Engineer: The binder covers a largely hydrophobic patch of strands and helices, rimmed with charged residues, on a thioredoxin fold domain-containing protein from Campylobacter upsaliensis.

The target is: MTLGSGKKEIFVFSDPECPYCKKHLQKLDENYLKEHKVHFIFFTIHNNFNLIAGLYKELENKQNDKEKLESLRHYFFENPSYKDVSKEEVKRTEELFEKYKNLGVLYTPFEIKMKN

The starting minibinder, our first parent, is: NSNSIVLTPKEEELLILLLQAVAERRVSPALRRQIERAARKLGRRARDIRVVPLGGGIYTAIVDLVN

Predicted starting complex, target first:
């Protein structure tokens, strides 16, 4: 999921349940997103893969930053309604998480930056 | 086919290579060339690629782009 249109690209691993990830999200204001393009990969330390799959499914048809941020804030700061997700969608989400965990991502928020 | 809900194949290729650099805690000449090639597929030109400490035994990668 991508936010922003800036030339400075960031990959961020983020967990909606992590307090530091919540703080990180609050820093992504309009000015930041004019300068940065942020690619999110969502993590969960509680194995809450239904939540993460639901978040990806909610974002699937969102195209502008405003709509994406509304969904992110709902999931990060509110009690989101579960999306109706299939077992296959949950398993794919779990497999994606395990891929990056096995590649060495152990902490959230975790950023890799491309900048000028 | 991993045009997934997360990243395009080109974005994921670059990310995996950068994660490899972080895991190795350095950027070998061969890995640098792979990262440079992957960045070019996204329309970006790397000037330098560095693995840096964040504290607490945690490392990340920074790609310095050509303007």
């Amino acid at each position: 999921m991508t936010l922003g249109s800036g030339k400075k690209e960031i990959f961020v691993f983020s967990d909606p349940e992590c307090p530091y990830c919540k703080k990180h999200l609050q820093k992504l204001d309009e000015n930041y997103l004019k300068e940065h393009k942020v690619h999110f990969i969502f993590f969960t330390i509680h194995n809450n893969f239904n939540l993460i799959a639901g978040l990806y499914k909610e974002l699937e048809n969102k195209q502008n930053d405003k709509e994406k941020l509304e969904s992110l804030r709902h999931y990060f700061f509110e009690n989101p309604s579960y999306k109706d997700v299939s077992k296959e969608e949950v398993k794919r989400t779990e497999e994606l998480f395990e891929k990056y965990k096995n590649l060495g991502v152990l902490y959230t928020p975790f950023e890799i930056k491309m900048k000028n | 086919n991993s045009n997934s809900i997360v990243l395009t194949p080109k974005e994921e290729e670059l990310l995996i290579l950068l994660l490899q650099a972080v895991a190795e805690r350095r950027v070998s000449p061969a890995l640098r060339r792979q990262i440079e090639r992957a960045a070019r597929k996204l329309g970006r030109r790397a000037r330098d690629i560095r693995v840096v400490p964040l504290g607490g035994g945690i490392y990340t990668a920074i790609v310095d782009l050509v303007n």

Analyst: Every structure and outcome here comes from computation, not measurement. The binder's opening loop and first helix cover the patch, while its second strand pairs with the target's last strand.

Engineer: Each step changes the parent, the best binder so far. What do the swaps E11D and E12D do in the first helix?

Analyst: Predicted binding is much weaker. Binder position 11 stays peripheral. The shorter D12 keeps the salt bridge to target K99 and the hydrogen bond to target Y100, but no longer rests against that tyrosine, which may contribute.

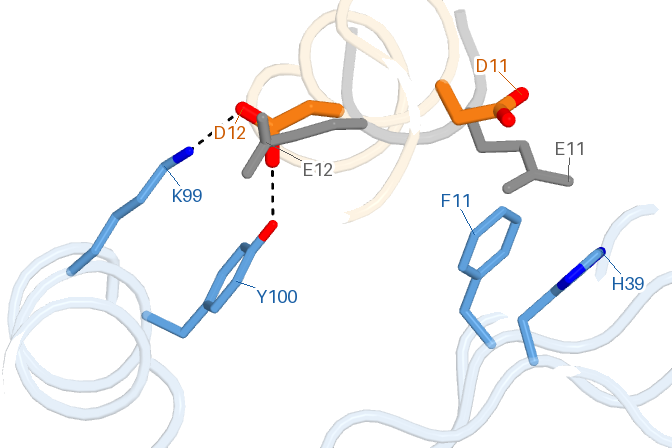
E11D and E12D near target F11, H39, K99 and Y100, with old side chains gray, new ones orange and target residues blue. Only one of the repeated predictions is pictured each time, with dashes for its possible hydrogen bonds; the text goes by what most predictions agree on, which may be fewer bonds.

Engineer: And E11A with D64Q?

Analyst: The pair is far inferior by the score. On the binder's second strand, Q64 reaches target N116, while A11 remains marginal. The opening loop loses its backbone bond to target M1, for no evident reason.

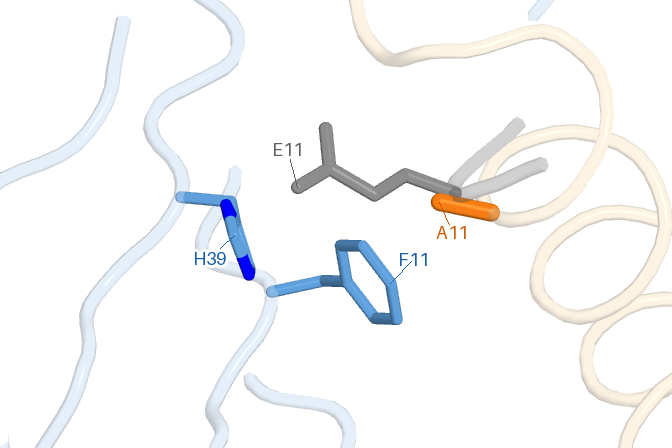
E11A beside target F11 and H39.

Engineer: What about L15I and R44E?

Analyst: They are expected to reduce affinity greatly, and no reliable placement emerges. Binder L15 had nestled against target F11, F13 and Y100, and binder R44 had bridged to target E9. Altered branching or charge repulsion could be responsible.

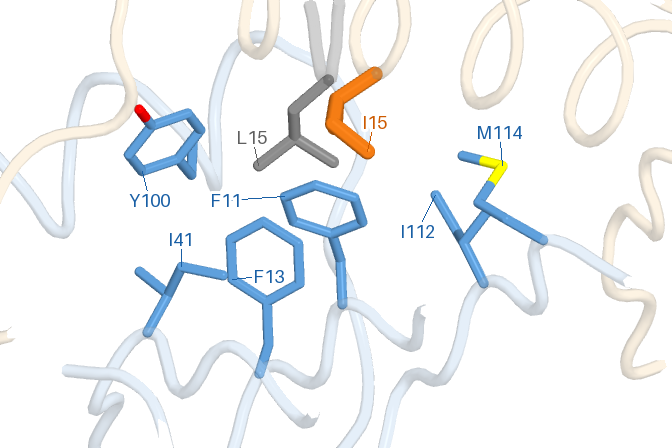
L15I among target F11, F13 and Y100.

Engineer: How do V6Y and A61V fare?

Analyst: Predicted binding is stronger, making this the parent. In the opening loop, Y6 keeps target Y56 but gives up valine's other contacts. Binder V61 trades a backbone bond to target K113 for contact with I112, and binder V22 meets target F110. Better hydrophobic fit may help, though neither swap is isolated.

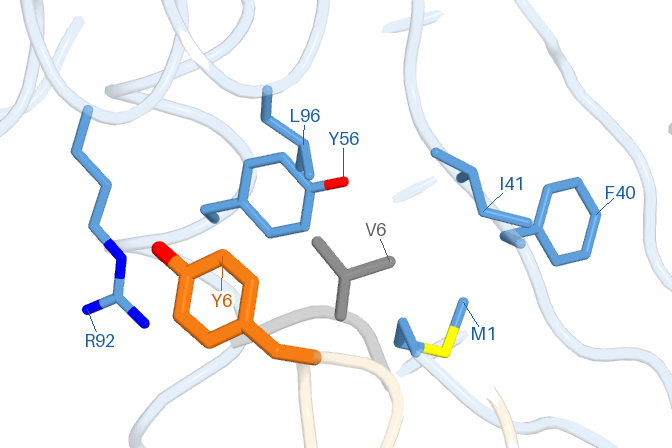
V6Y near target M1, I41, Y56 and L96.

Engineer: What follows from I5V and V61I?

Analyst: Affinity is expected to fall sharply. Both positions keep their partners, but binder V22 and T60 leave target F110. Perhaps extra bulk at 61 disturbs the strand's seating.

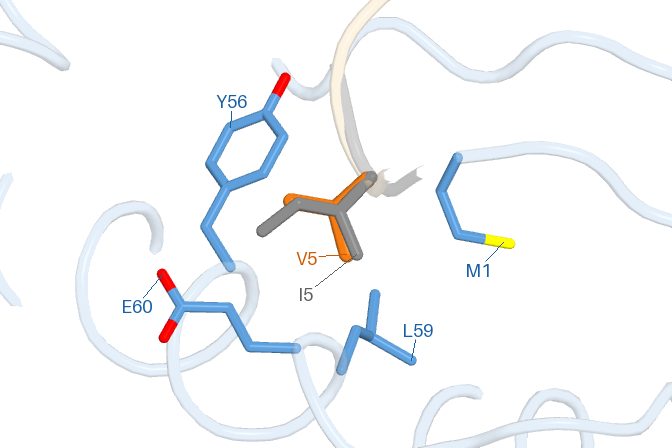
I5V beside target M1, Y56, L59 and E60.

Engineer: And S2T with V61M?

Analyst: That step is far inferior by the score. Binder position 2 only grazes the target. Methionine still meets target I112, yet the same F110 contacts disappear, again suggesting limited room.

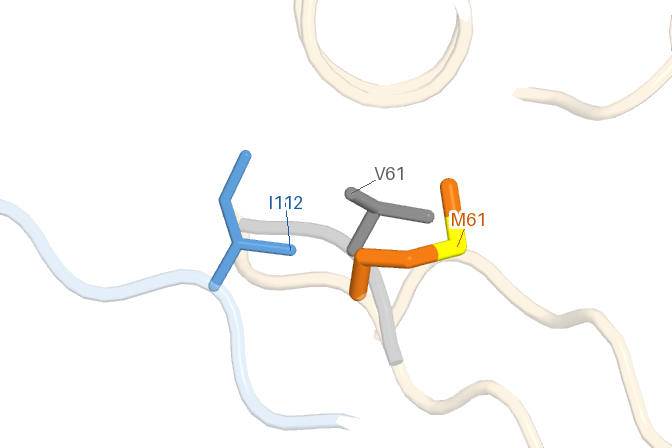
V61M next to target I112.

Engineer: What do I5L and L19I give?

Analyst: Much weaker predicted binding. Binder L5 keeps the old contacts, while I19 in the helix exchanges target I112 for F13, G104 and F110. Binder T60 loses target F110, so the added contacts may reflect a poorer fit.

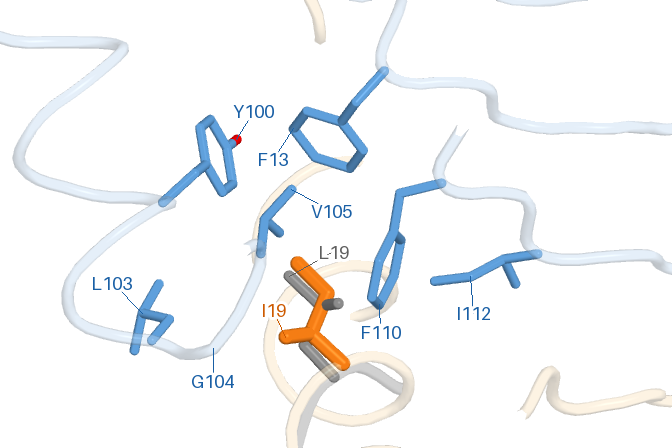
L19I among target F13, Y100, F110 and I112.

Engineer: How about L14H and R44H?

Analyst: They are expected to reduce affinity. Binder H14 still touches target M114. Binder H44 hydrogen-bonds to target E9 but lacks arginine's salt bridge and its bond to the K7 backbone, plausibly because histidine is shorter and mostly neutral.

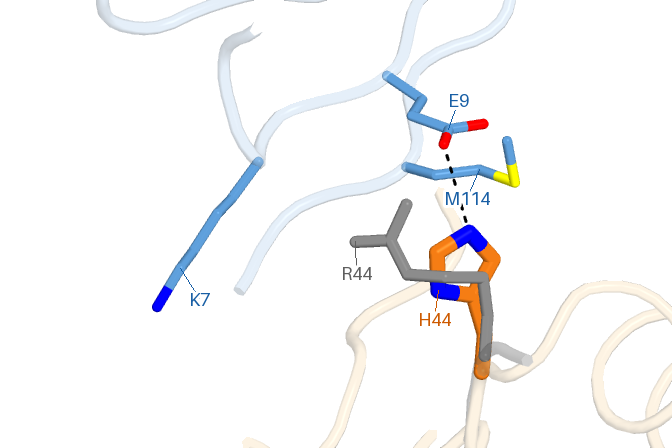
R44H near target K7, E9 and M114.

Engineer: And L14M with L65F?

Analyst: Predicted binding is essentially unchanged, so the parent stays. Both remain against target M114, although binder F65 loses packing with target K115 and N116. These sites seem to tolerate other hydrophobic shapes.

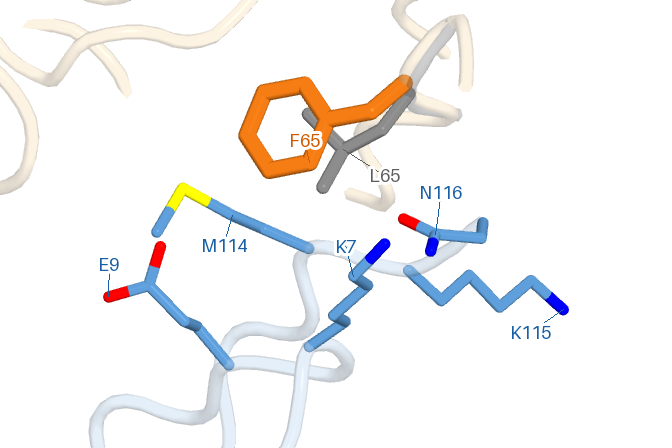
L65F beside target M114, K115 and N116.

Engineer: What happens with I62L and D64E on the second strand?

Analyst: The variant is far inferior by the score. Binder I62 lay against target K115, whereas leucine merely brushes K113, and position 64 stays marginal. Isoleucine's branching near the backbone may suit this strand better.

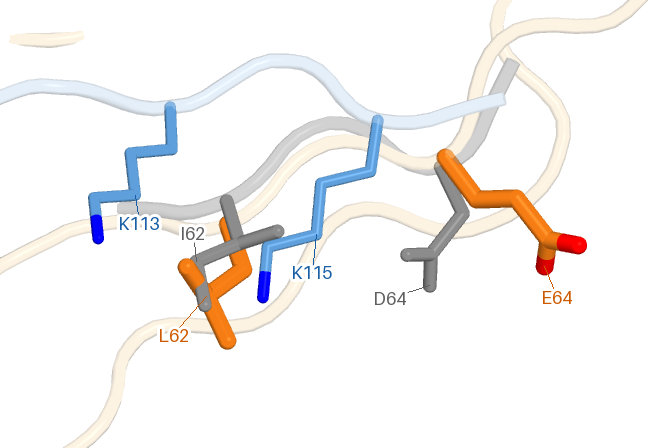
I62L and D64E near target K113 and K115.

Engineer: And L7P with R44E?

Analyst: Predicted binding is far weaker. Binder L7 covered target F11, H39 and I41, but proline retains only I41. Binder E44 puts a negative charge beside target E9. Both lost packing and repulsion are plausible causes.

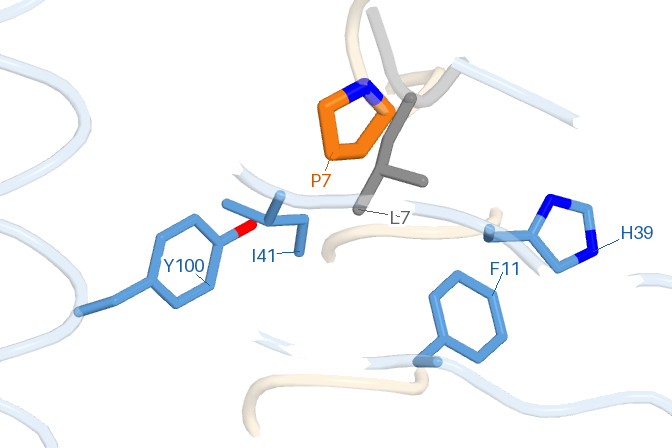
L7P among target F11, H39 and I41.

Engineer: What of I16N and V63W?

Analyst: They are expected to reduce affinity markedly. Polar N16 in the binder's helix gives up isoleucine's close contact with target L103. Binder W63 keeps target M114 but loses the backbone bond to K113, suggesting that bulk strains the strand pairing.

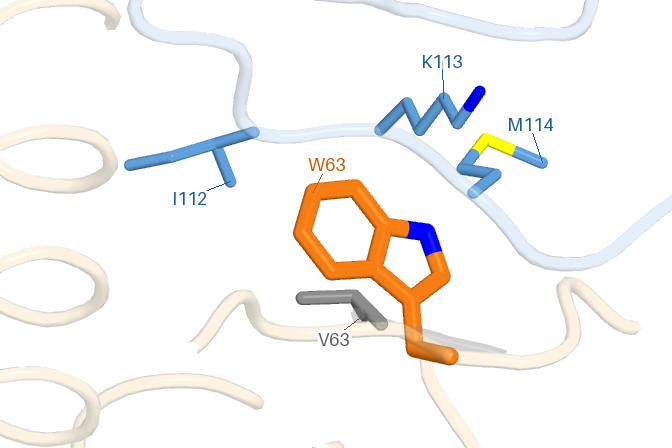
V63W beside target I112, K113 and M114.

Engineer: How do L19F and L54E compare?

Analyst: They are far inferior by the score, with no dependable bound arrangement. Binder L19 fitted among target Y100, L103, V105 and I112, where a ring may be too large. Binder L54 only skimmed target Y107, but its swap could also matter.

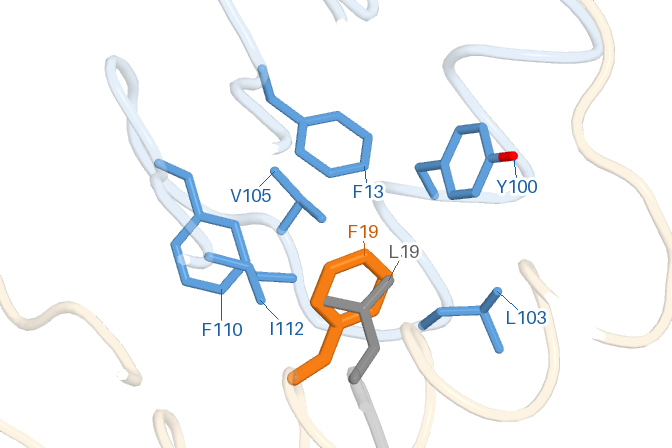
L19F among target Y100, L103, V105 and I112.

Engineer: And N3H with V63W?

Analyst: Predicted binding is much weaker. Binder position 3 hardly engages either way. Tryptophan again lacks the backbone bond to target K113, which strengthens the suspicion of crowding.

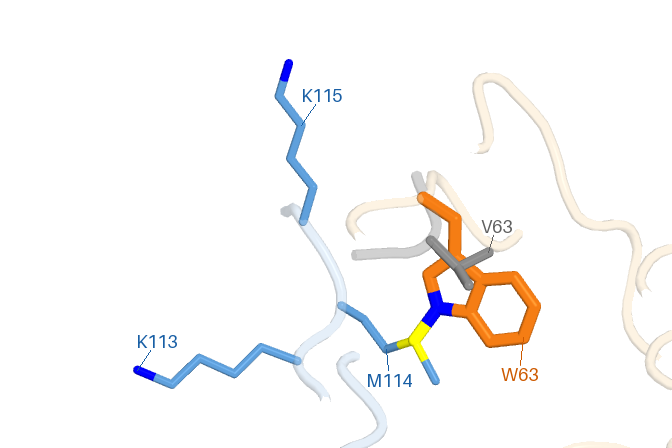
V63W near target K113, M114 and K115.

Engineer: What about L19N and V63T?

Analyst: A large reduction in affinity is expected, and the binder's placement is uncertain. Both swaps put polar groups where hydrophobic side chains met the target, probably making burial costly.

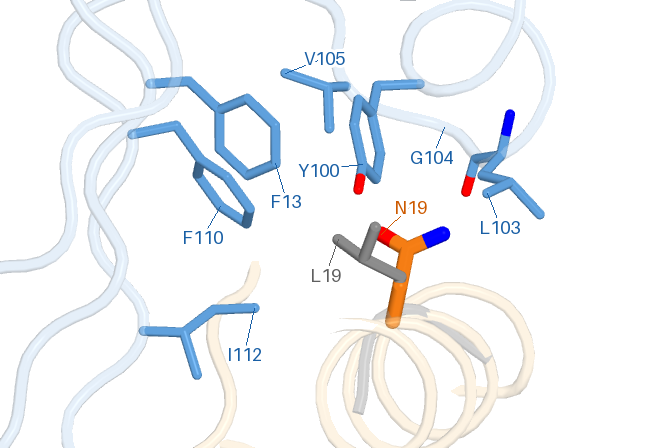
L19N, laid onto the parent's pose, near target Y100, L103, V105 and I112.

Engineer: And I58L with V63R?

Analyst: This step is far inferior by the score. The binder shifts, position 58 leaves target Y107, and position 63 loses target K113, M114 and K115. A long, charged arginine may disrupt the paired strands.

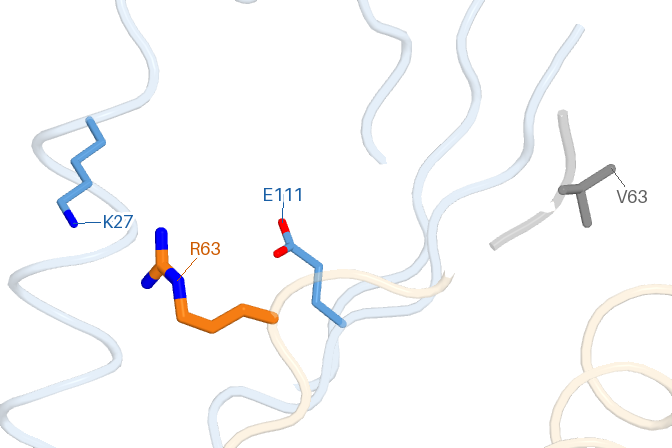
V63R, with the parent laid onto the new pose, near target K27 and E111.

Engineer: What do V61I and D64S do?

Analyst: Predicted binding is far weaker. Binder I61 keeps target I112, and S64 stays peripheral. Binder V22 and T60 lose target F110, as with each enlargement of V61, and binder I62 loses target K115.

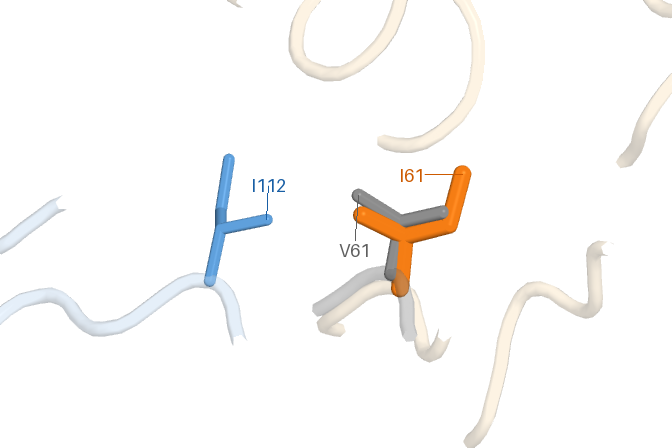
V61I beside target I112.

Engineer: And I5P with A39L?

Analyst: They are expected to enhance affinity, and this becomes the parent. Binder P5 keeps target Y56, L59 and E60 and the backbone bond to M1, and now also leans against M1. In the binder's second helix, L39 reaches target M114, where alanine had no lasting contact. A stiffer loop, added hydrophobic cover or both may explain it.

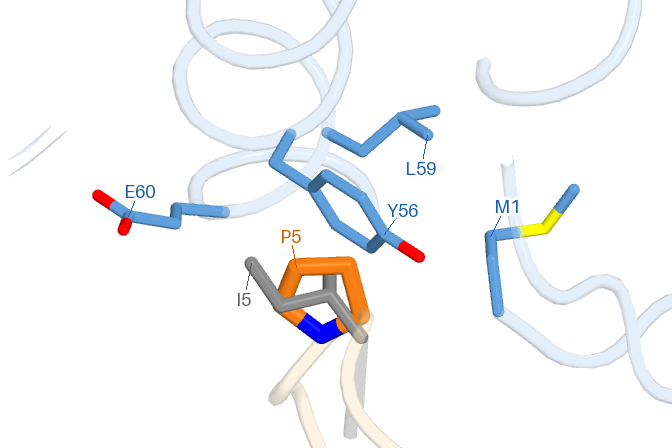
I5P near target M1, Y56, L59 and E60.

Engineer: How do R44H and V63Y fare?

Analyst: Predicted binding is much weaker. Histidine forfeits the salt bridge to target E9, and tyrosine loses the backbone bonds to target K113 and K115. Binder L14 and L39 also leave target M114, perhaps displaced by the ring.

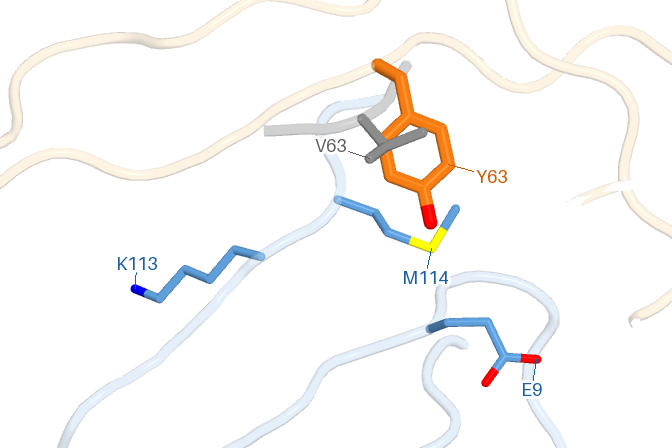
V63Y near target E9, K113 and M114.

Engineer: Which design is best overall?

Analyst: The one carrying I5P, V6Y, A39L and A61V. It is far superior to the start by the score, and its interface is predicted with confidence.

Its sequence is: NSNSPYLTPKEEELLILLLQAVAERRVSPALRRQIERALRKLGRRARDIRVVPLGGGIYTVIVDLVN

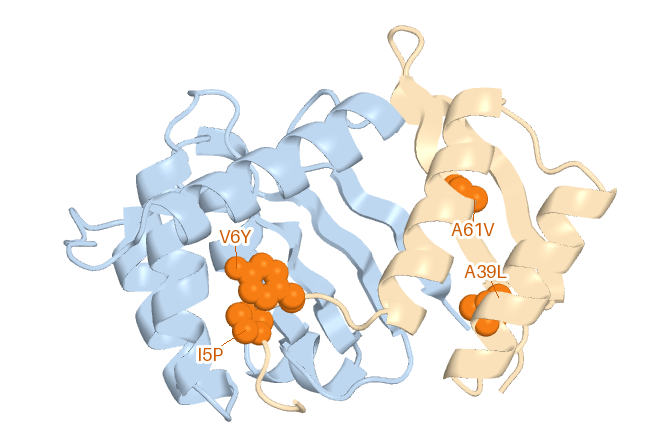
The final complex, with the target pale blue, the binder pale orange and side chains changed from the start as orange spheres.

Engineer: So what does this target want?

Analyst: The predictions favor closely fitted hydrophobic side chains beside an intact strand pairing, though paired swaps leave individual roles inferred. In the binder's loop, P5 and Y6 cover target Y56, and L7 covers target F11 and I41. The binder's helices favor leucine at 15 and 19 against target F13 and Y100, isoleucine at 16 against target L103, and hydrophobic residues at 14 and 39 around target M114.

The binder's strand favors compact valines at 61 and 63 with isoleucine between them, while position 65 appears to accept a ring. At the rim, binder E12 and R44 complement target K99 and E9. Designs fare worse in the predictions with extra bulk at 61 or 63, polar residues at 16, 19 or 63, reshaped leucines at 7, 15 or 19, or loss of the positive charge at 44, so those are the changes to avoid.